The binder covers a surface of a bacterial carboxymuconolactone decarboxylase-like domain-containing protein that is made of neighbouring helices, a loop near the N terminus and the C-terminal tail. It is a 70-residue minibinder of two helices joined by a loop. All structures and binding outcomes described here are computational predictions, and none comes from an assay.

Target sequence: MTQLERANWSPAKSEENLMTPEGKAELDKIREVRGYTLPVHEYLAELDPEMLKRYGNLASYTLFGDAEGRPMDLKTRFLVLVGVTTAVKGDREGIEWAAIRAIQNGATWKEVYEAAFMAALPAGIPAFEASCRAFNEMKKGDGWVDLEVPEE

Starting binder sequence: SREERRAFLKAERKELRAEIERLQADILQYRLFIRRGYPKQTEEELRENIREARAELAEARALYRALKAA

Computed backbone of the complex, before any changes:
């Protein structure tokens, strides 16, 4: 989501702030877990805090639930998320976030690309290509390409 | 022995490569936070995090090259 798109998605910024304390609390929970919010989160915080709460509980359970009590560790969950977000042609920054989290939890870039490639079967090659463009552009920005080592 | 030294250096290079990749992912996350607005840190604080991670990354890359040359 670009800065311009976020600015255009802000009905509460115009004339009135309709956000209740409940909506703000649920939005703050999402910021705590994800690190940022999407326009849909901000919209629901104003219009239907209960729906946002249920959305946030699902996301929190799915992505960040107790790893010790569940079979998939965080690395595996985020690799699965890379594949799923690629398949549904999700928001670019969400796809990038999934890849970042996977690597932070021990994945390699090869594993991230393979997870995205899994989406090509159910969703078509263009979905995989879009994720690859996002990953390649993300890597160029911070000298990632300077590390020219063979993968294991 | 020479074989033990070679295996040790290879294991050390592998661990260091993983650290380098994690540091790069951290930098990308800080950039995402700057772009999206992260409520726990200001943009200036996030840019400082990036500078610190880049310094650590430079040290790790230098050590990786030294181990590769050994």
């Amino acid at each position: 989501m670009t800065q311009l798109e976020r600015a255009n998605w802000s009905p509460a910024k115009s004339e009135e702030n309709l956000m209740t304390p409940e909506g703000k609390a649920e939005l703050d929970k999402i910021r705590e877990v994800r690190g940022y919010t999407l326009p849909v989160h901000e919209y629901l915080a104003e219009l239907d805090p209960e729906m946002l709460k249920r959305y946030g509980n699902l996301a929190s359970y799915t992505l960040f639930g107790d790893a010790e009590g569940r079979p998939m560790d965080l690395k595996t969950r985020f690799l699965v998320l890379v594949g799923v977000t690629t398949a549904v042609k999700g928001d670019r920054e969400g796809i990038e976030w999934a890849a970042i989290r996977a690597i932070q939890n021990g994945a390699t870039w090869k594993e991230v690309y393979e997870a995205a490639f899994m989406a090509a079967l159910p969703a078509g090659i263009p979905a995989f290509e879009a994720s690859c463009r996002a990953f390649n552009e993300m890597k160029k920005g911070d000298g990632w390409v300077d590390l020219e080592v063979p993968e294991e | 022995s020479r074989e033990e030294r070679r295996a040790f250096l290879k294991a050390e290079r592998k661990e260091l490569r993983a650290e380098i990749e994690r540091l790069q992912a951290d930098i990308l996350q800080y950039r995402l936070f700057i772009r999206r607005g992260y409520p726990k840190q200001t943009e200036e604080e996030l840019r400082e995090n990036i500078r610190e991670a880049r310094a650590e990354l430079a040290e790790a890359r230098a050590l990786y090259r030294a181990l590769k040359a050994a």

Every edit is to the binder. Each design is compared with the parent sequence, the best design up to that point.

Design 1 makes the edit L32F in helix 1, where leucine rests against target Y36, E93 and W97. Bearing this substitution, the binder is predicted to bind with about unchanged strength. Phenylalanine keeps Y36 and E93 but loses W97, so the larger ring appears to fit without adding useful packing. The edit is not kept.

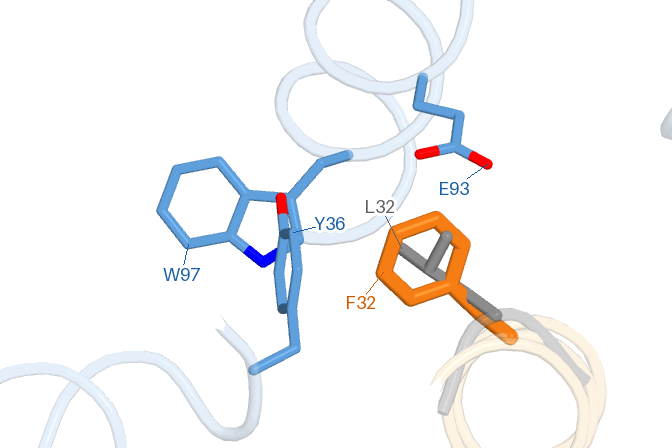
L32F beside target Y36, E93 and W97, with the old side chain in gray, the new one in orange and target residues in blue. Throughout, dashed lines are the polar contacts of just the one model drawn; the text goes by what most predictions agree on, which may be fewer bonds.

Design 2 combines L32F with L28M and R54K. Binder L28 lies against target I100, M138 and W144, while R54, in helix 2, grazes target D142. The variant performs on par with the parent sequence in the prediction. Methionine extends to target W109 and lysine forms a salt bridge with D142, but these additions bring no net gain and are dropped.

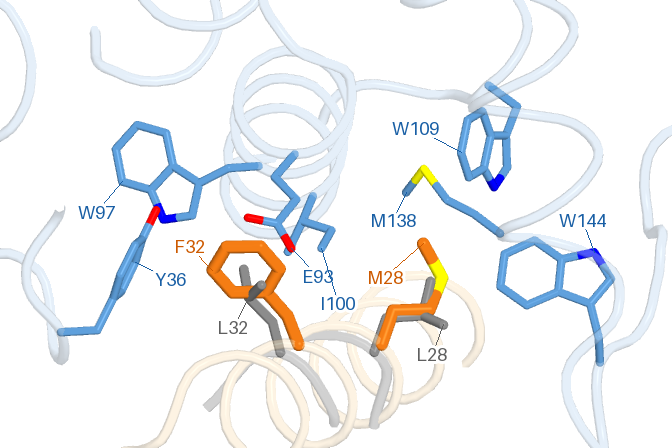
L28M and L32F with target Y36, E93, W97, I100, W109, M138 and W144.

Design 3 carries Q24N, A25L and R36F, all in helix 1. The glutamine touches target W144 and the alanine target I103; the arginine contacts target Y36 and T37 and pairs with E93. These changes seem to hurt predicted binding and are discarded. No reliable pose emerges. A lost salt bridge or crowding by the leucine could be responsible.

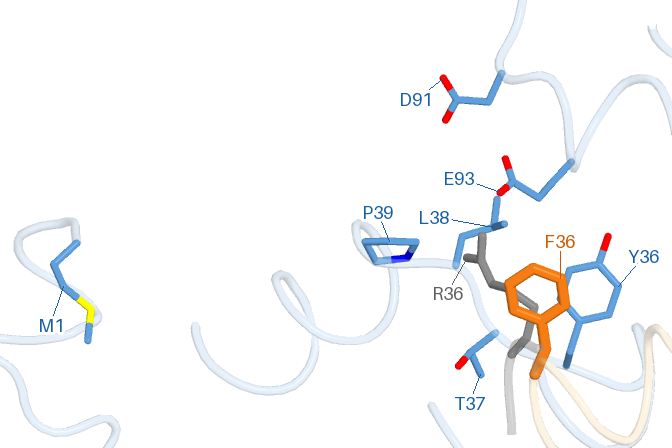
R36F near target Y36, T37, D91 and E93.

Design 4 tests E21Q, L28Y and R36Y. Binder E21 only brushes target I103 and A107 to W109, L28 sits on the hydrophobic patch around target I100, and R36 pairs with target E93. Together, the edits tend to leave predicted binding alone. In a shifted pose, Q21, Y28 and Y36 of the binder hydrogen-bond to target E148, E96 and E93, respectively, perhaps offsetting the lost salt bridge. The parent sequence stays.

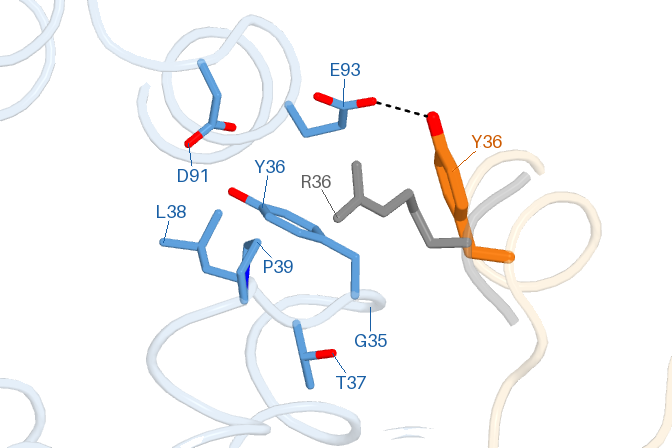
R36Y near target Y36, T37, D91 and E93.

Design 5 introduces Q24V, I27S and Q29L. Binder Q24 lies on target W144, I27 has no stable partner, and Q29 touches target I100 and hydrogen-bonds to Q104. In their presence, predicted binding appears diminished, and the parent sequence is retained. The complex cannot be modelled with confidence. As in design 3, Q24 is shortened, hinting that its reach matters.

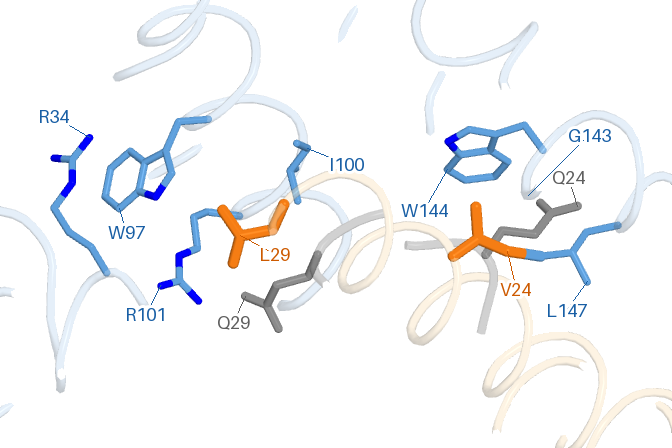
Q24V and Q29L among target W97, I100, W144 and L147.

Design 6 comprises F33L, P39F and R61K. Binder F33 touches target G35, the loop residue P39 grazes target R31 and G35, and R61 hydrogen-bonds to the backbone of target G143. Introducing these edits is expected to leave binding intact. Leucine moves onto target Y36 and phenylalanine engages target R31 and G35, while lysine loses contact. Gains and losses may cancel, and none is kept.

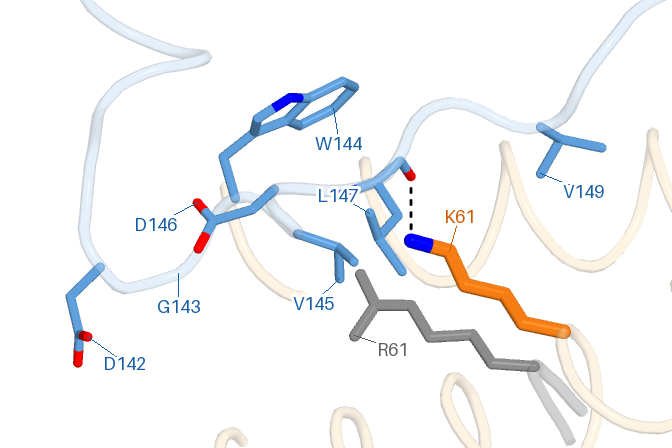
R61K beside target D142, G143, W144 and V145.

Design 7 brings together E21R, P39G and K40M. Binder E21 and P39 have only glancing contacts, and K40, in the loop, forms a salt bridge with target E32. With these substitutions, the binder is predicted to bind far more strongly, and this becomes the parent sequence. The pose shifts: arginine reaches target T108 and the E151 backbone, and methionine lies on target R31 and Y36. A positive charge plausibly suits the acidic tail, and glycine may let the loop settle, but the contributions cannot be separated.

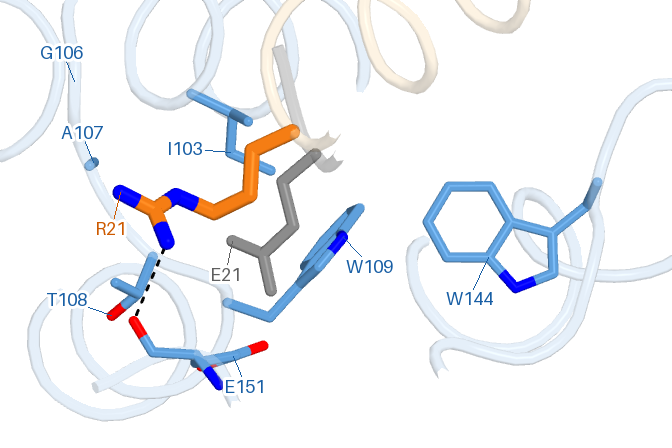
E21R with target I103, A107, T108, W109 and E151.

Design 8 makes the edits R17G, R22E and L57E. Binder R17 rests on target V149 and E152, R22 skims target I103 and Q104, and L57 has no steady partner. Against the target, the variant is computed to perform about as well as the parent sequence, which stands. The pose moves, glycine gives up most of the tail contact, and E22 settles against target Q104. The arginine contacts at 17 seem dispensable in this setting.

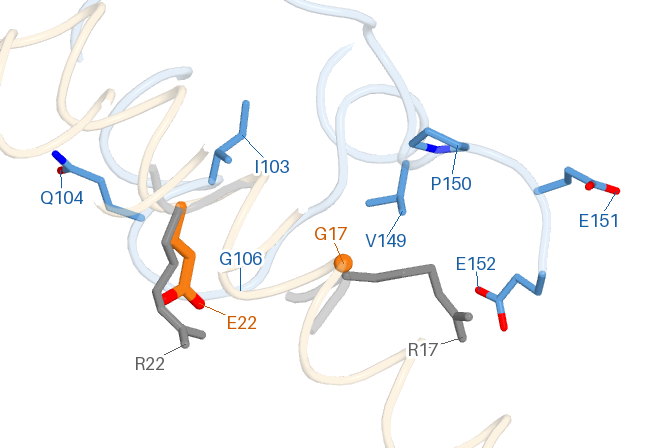
R17G and R22E with target I103, Q104, V149 and E152.

Design 9 carries R31K, L32D and Y38E. Binder R31 hydrogen-bonds to the backbone of target M138 and K140, L32 lies against target E93, W97 and I100, and Y38 touches target L38. The changes seem to hurt predicted binding severely and are rejected. No dependable pose is found. Aspartate at 32 would put a negative charge against hydrophobic residues and next to target E93, a likely contributor.

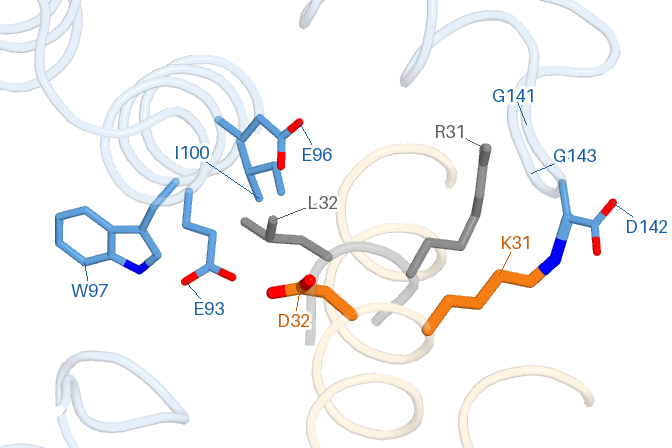
R31K and L32D with target E93, E96, W97, I100 and G141.

Design 10 involves R17K, I20E, E43W and R54E. Binder R17 touches target V149 and E152, I20 and E43 graze target V149 and L4, respectively, and R54 pairs with target D142. This set tends to worsen predicted binding greatly and is not kept. The pose shifts, positions 17 and 54 lose contact, and neither E20 nor W43 makes more than a slight one. The new glutamates are probably unwelcome near the acidic tail.

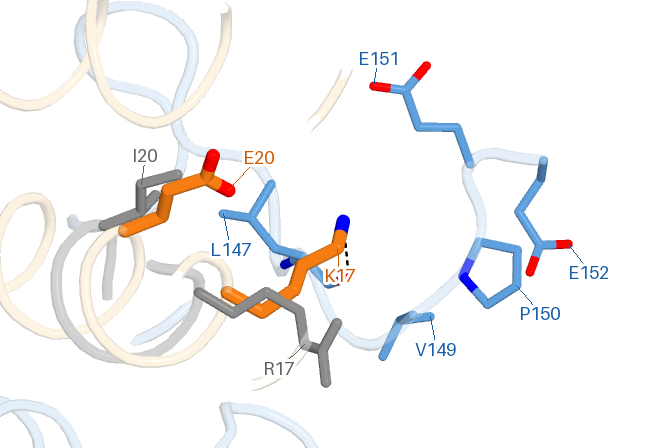
R17K and I20E beside target L147, V149, P150 and E152.

Design 11 combines R22Y, R31E, R36H and Y38W. Binder R22 skims target Q104, R31 binds the target backbone at M138 and K140, R36 pairs with target D91 and E93, and Y38 touches target L38. With these edits present, modelled binding appears sharply diminished, so they are dropped. The new aromatics pack against the target, but position 31 disengages and histidine forms no salt bridge. Removing positive charge from an acidic interface likely outweighs the packing.

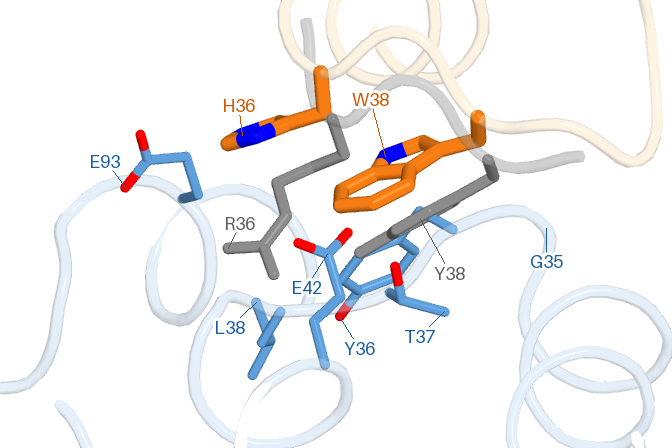
Y38W and R36H near target Y36, L38 and E93, with the old binder overlaid on the new pose.

Design 12 tests Q29R, Y38H, G39P and M40D. Binder Q29 contacts target I100 and Q104; in the loop, Y38 touches target L38, G39 is free, and M40 lies on target R31 and Y36. Introducing them is predicted to lower binding greatly, and the parent sequence stays. The model yields no trustworthy pose. Aspartate at 40 may be a poor substitute for methionine's nonpolar packing, although any of the edits could contribute.

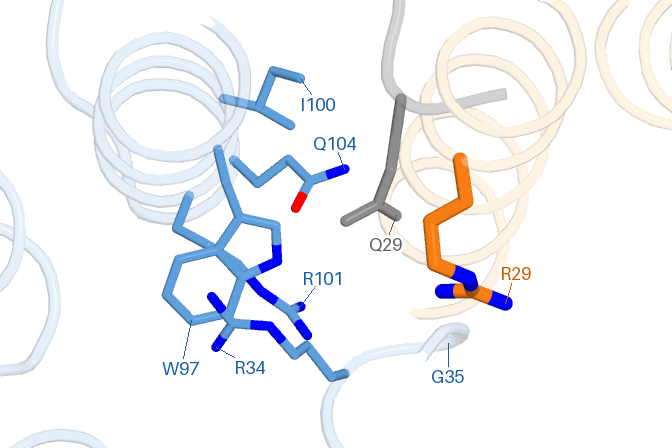
Q29R among target R34, W97, I100, R101 and Q104.

Design 13 makes the single edit I20F, where isoleucine just reaches target V149. Bearing it, the binder is predicted to bind more strongly, and the edit is carried forward. The ring spreads across target L147, E148, V149 and P150, and binder Q24 gains hydrogen bonds to target W109 and the L147 backbone. Some contacts elsewhere lapse, but closer engagement of the tail is the likely benefit.

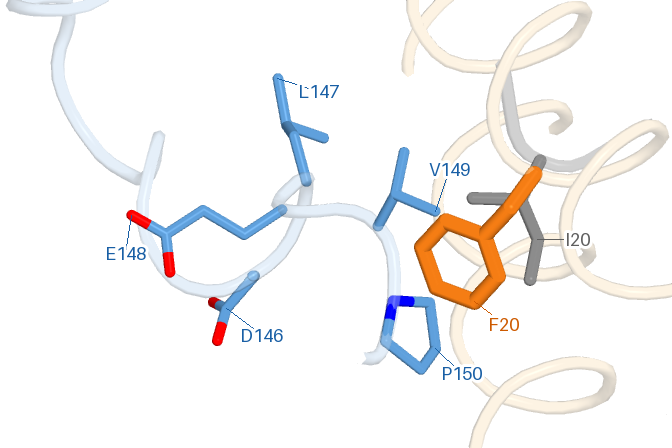
I20F against target L147, E148, V149 and P150.

Design 14 carries R17D, R31Y and G39M. Binder R17 contacts target V149, P150 and E152, R31 hydrogen-bonds to the target D142 backbone, and G39 brushes target G35 and Y36. The variant performs worse than the parent sequence in the prediction and is set aside. Tyrosine packs on target D142 and G143, and methionine on target R31, but the pose shifts and binder D17, F20 and R21 loosen their hold around target V149. Repulsion between aspartate and the tail is a possible cause.

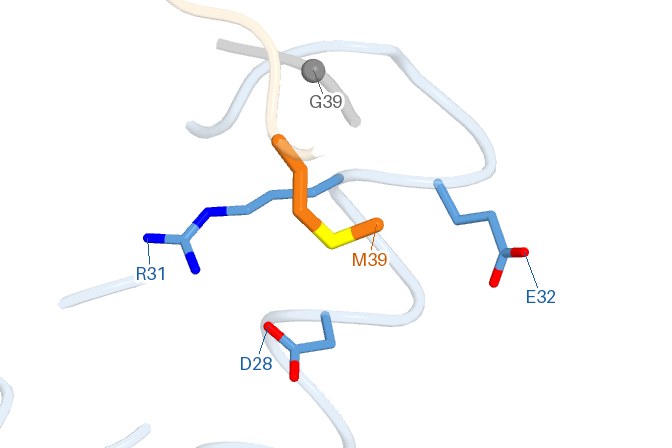
G39M near target D28, R31 and E32, with the old binder overlaid on the new pose.

Design 15 comprises L28S, Q29L and F33L. Binder L28 packs against target I100, W109, M138 and W144, Q29 hydrogen-bonds to target Q104, and F33 covers target G35 and Y36. The changes seem to help predicted binding, and all are adopted. In a shifted pose, serine hydrogen-bonds to target D142 and W144, L29 makes only light contact, and L33 keeps target Y36. Binder A25 now meets target W144, suggesting that the smaller residue at 28 lets the helix sit closer.

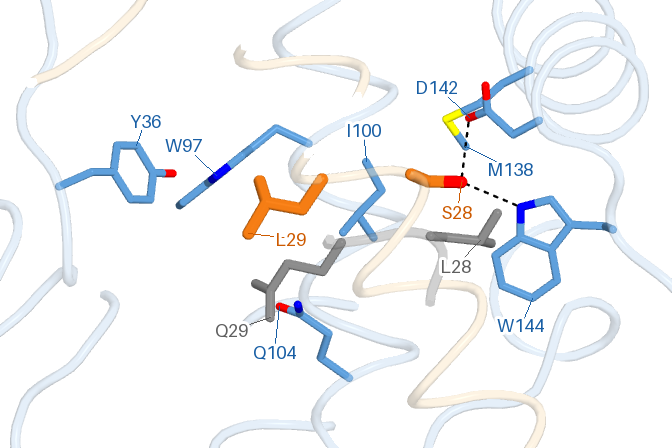
L28S and Q29L with target W97, I100, Q104, M138, D142 and W144.

Design 16 introduces A18G, F20N, R36K and Y38N. Binder A18 has no steady partner, F20 lies on target V145 and L147, R36 pairs with target E93, and Y38 touches target L38 and P39. This combination tends to improve predicted binding and becomes the parent sequence. G18 remains free, N20 hydrogen-bonds to the target V145 backbone while keeping L147, and lysine preserves the salt bridge. N38 hydrogen-bonds to target T37 and, through its backbone, to target R31. Well-placed amides can apparently replace aromatic packing along these loops.

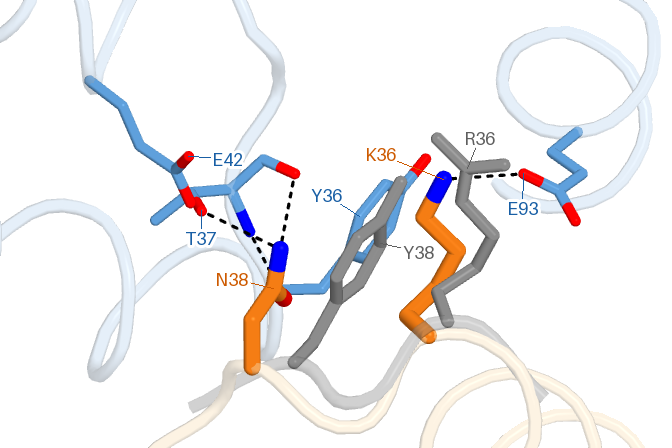
Y38N and R36K near target Y36, T37, E42 and E93, with the old binder overlaid on the new pose.

Design 17 makes the edits N20S, A25L and R31H. Binder N20 bonds to the target V145 backbone, A25 fits against target I103 and W144, and R31 forms a salt bridge with target D142. In their presence, predicted binding appears greatly diminished, and they are discarded. As in design 3, which also contains A25L, no reliable pose results. Crowding at 25 is plausible, though the other edits also threaten polar contacts.

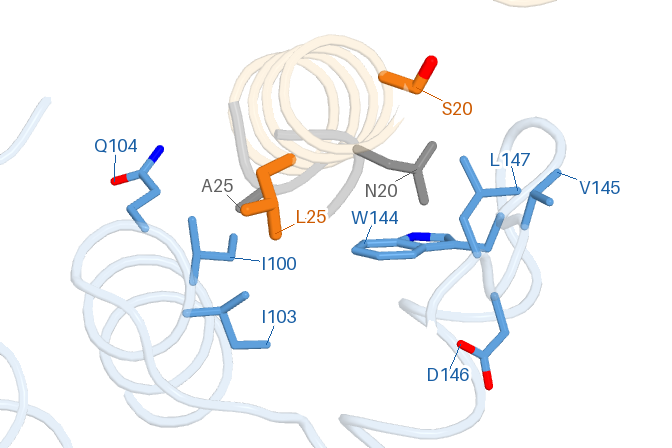
A25L and N20S among target I103, W144, V145 and L147.

Design 18 combines R21Y, D26N, R31V and N38D. Binder R21 touches target T108, D26 and N38 hydrogen-bond to target Q104 and T37, respectively, and R31 pairs with target D142. Introducing these edits is expected to lower binding greatly, so none is kept. Tyrosine packs broadly around target W109 and N26 keeps its bond, but valine cannot pair with D142, and D38 sits near the like charge of target E42. Poorer electrostatics probably dominate.

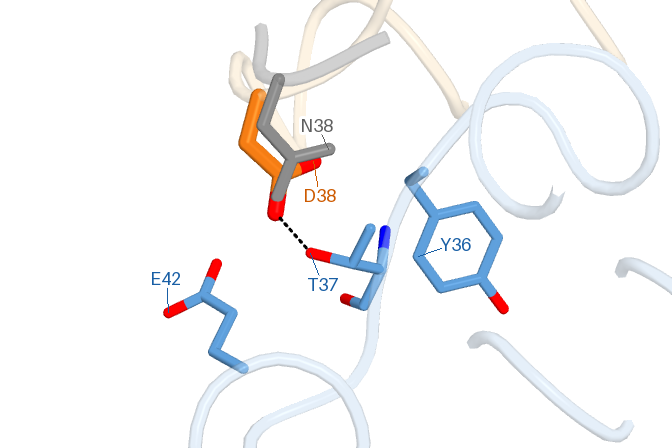
N38D beside target Y36, T37 and E42.

Design 19 carries R17H, R21Q, L32I and Y64F. Binder R17 lies on target L147 and V149, R21 on target T108, and L32 on target E93 and W97; Y64, in helix 2, touches target L147 and hydrogen-bonds to the E148 backbone. With these substitutions, the binder is predicted to bind less strongly, and the parent sequence stands. Histidine keeps only V149, glutamine moves to target W144, isoleucine trades its partners for target Y36, and phenylalanine cannot make the hydrogen bond. Several small losses may add up.

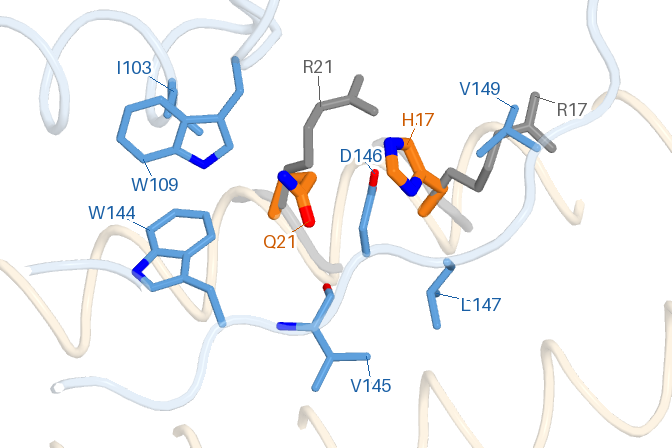
R21Q and R17H with target I103, W109, W144, L147 and V149.

The best overall is design 16, which accumulates the edits of designs 7, 13, 15 and 16. It has a confidently modelled interface and is predicted to bind far better than the starting binder.

Final binder sequence: SREERRAFLKAERKELRGENRRLQADISLYRLLIRKGNGMQTEEELRENIREARAELAEARALYRALKAA

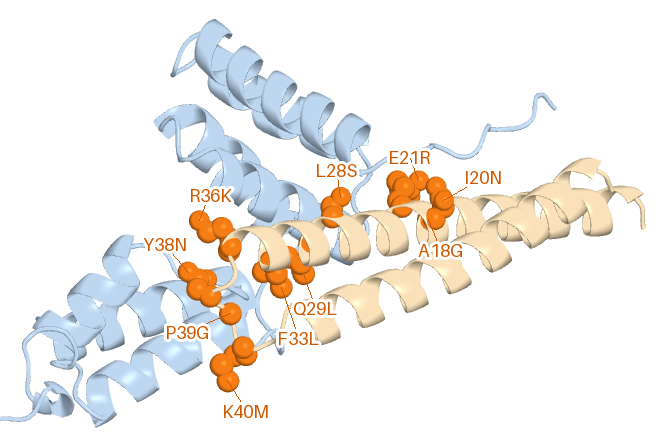
The whole final complex, with the target in pale blue, the binder in pale orange and side chains that differ from the start as orange spheres.

The predictions favor a binder whose first helix fits closely against target I100, I103 and W144, with alanine at binder position 25, glutamine at 24 and a small hydrogen-bonding serine at 28. Leucine at 32 suits target W97, and leucine at 33 covers target Y36. Position 20 should engage the tail around target L147, through either an aromatic ring or an asparagine that reaches the backbone. In the loop, asparagine at 38 bonds to target T37 and methionine at 40 packs on target R31.

Around this core, the predictions favor positive charge: arginine at binder position 21 near the acidic tail, arginine at 31 for target D142, and lysine or arginine at 36 for target E93, although a design with tyrosine there holds level. They disfavor replacing binder R31, enlarging A25, shortening Q24, and placing acidic residues at 20, 32, 38 or 40. Most of these preferences are inferred from edits made in groups, so they are less certain for any single position.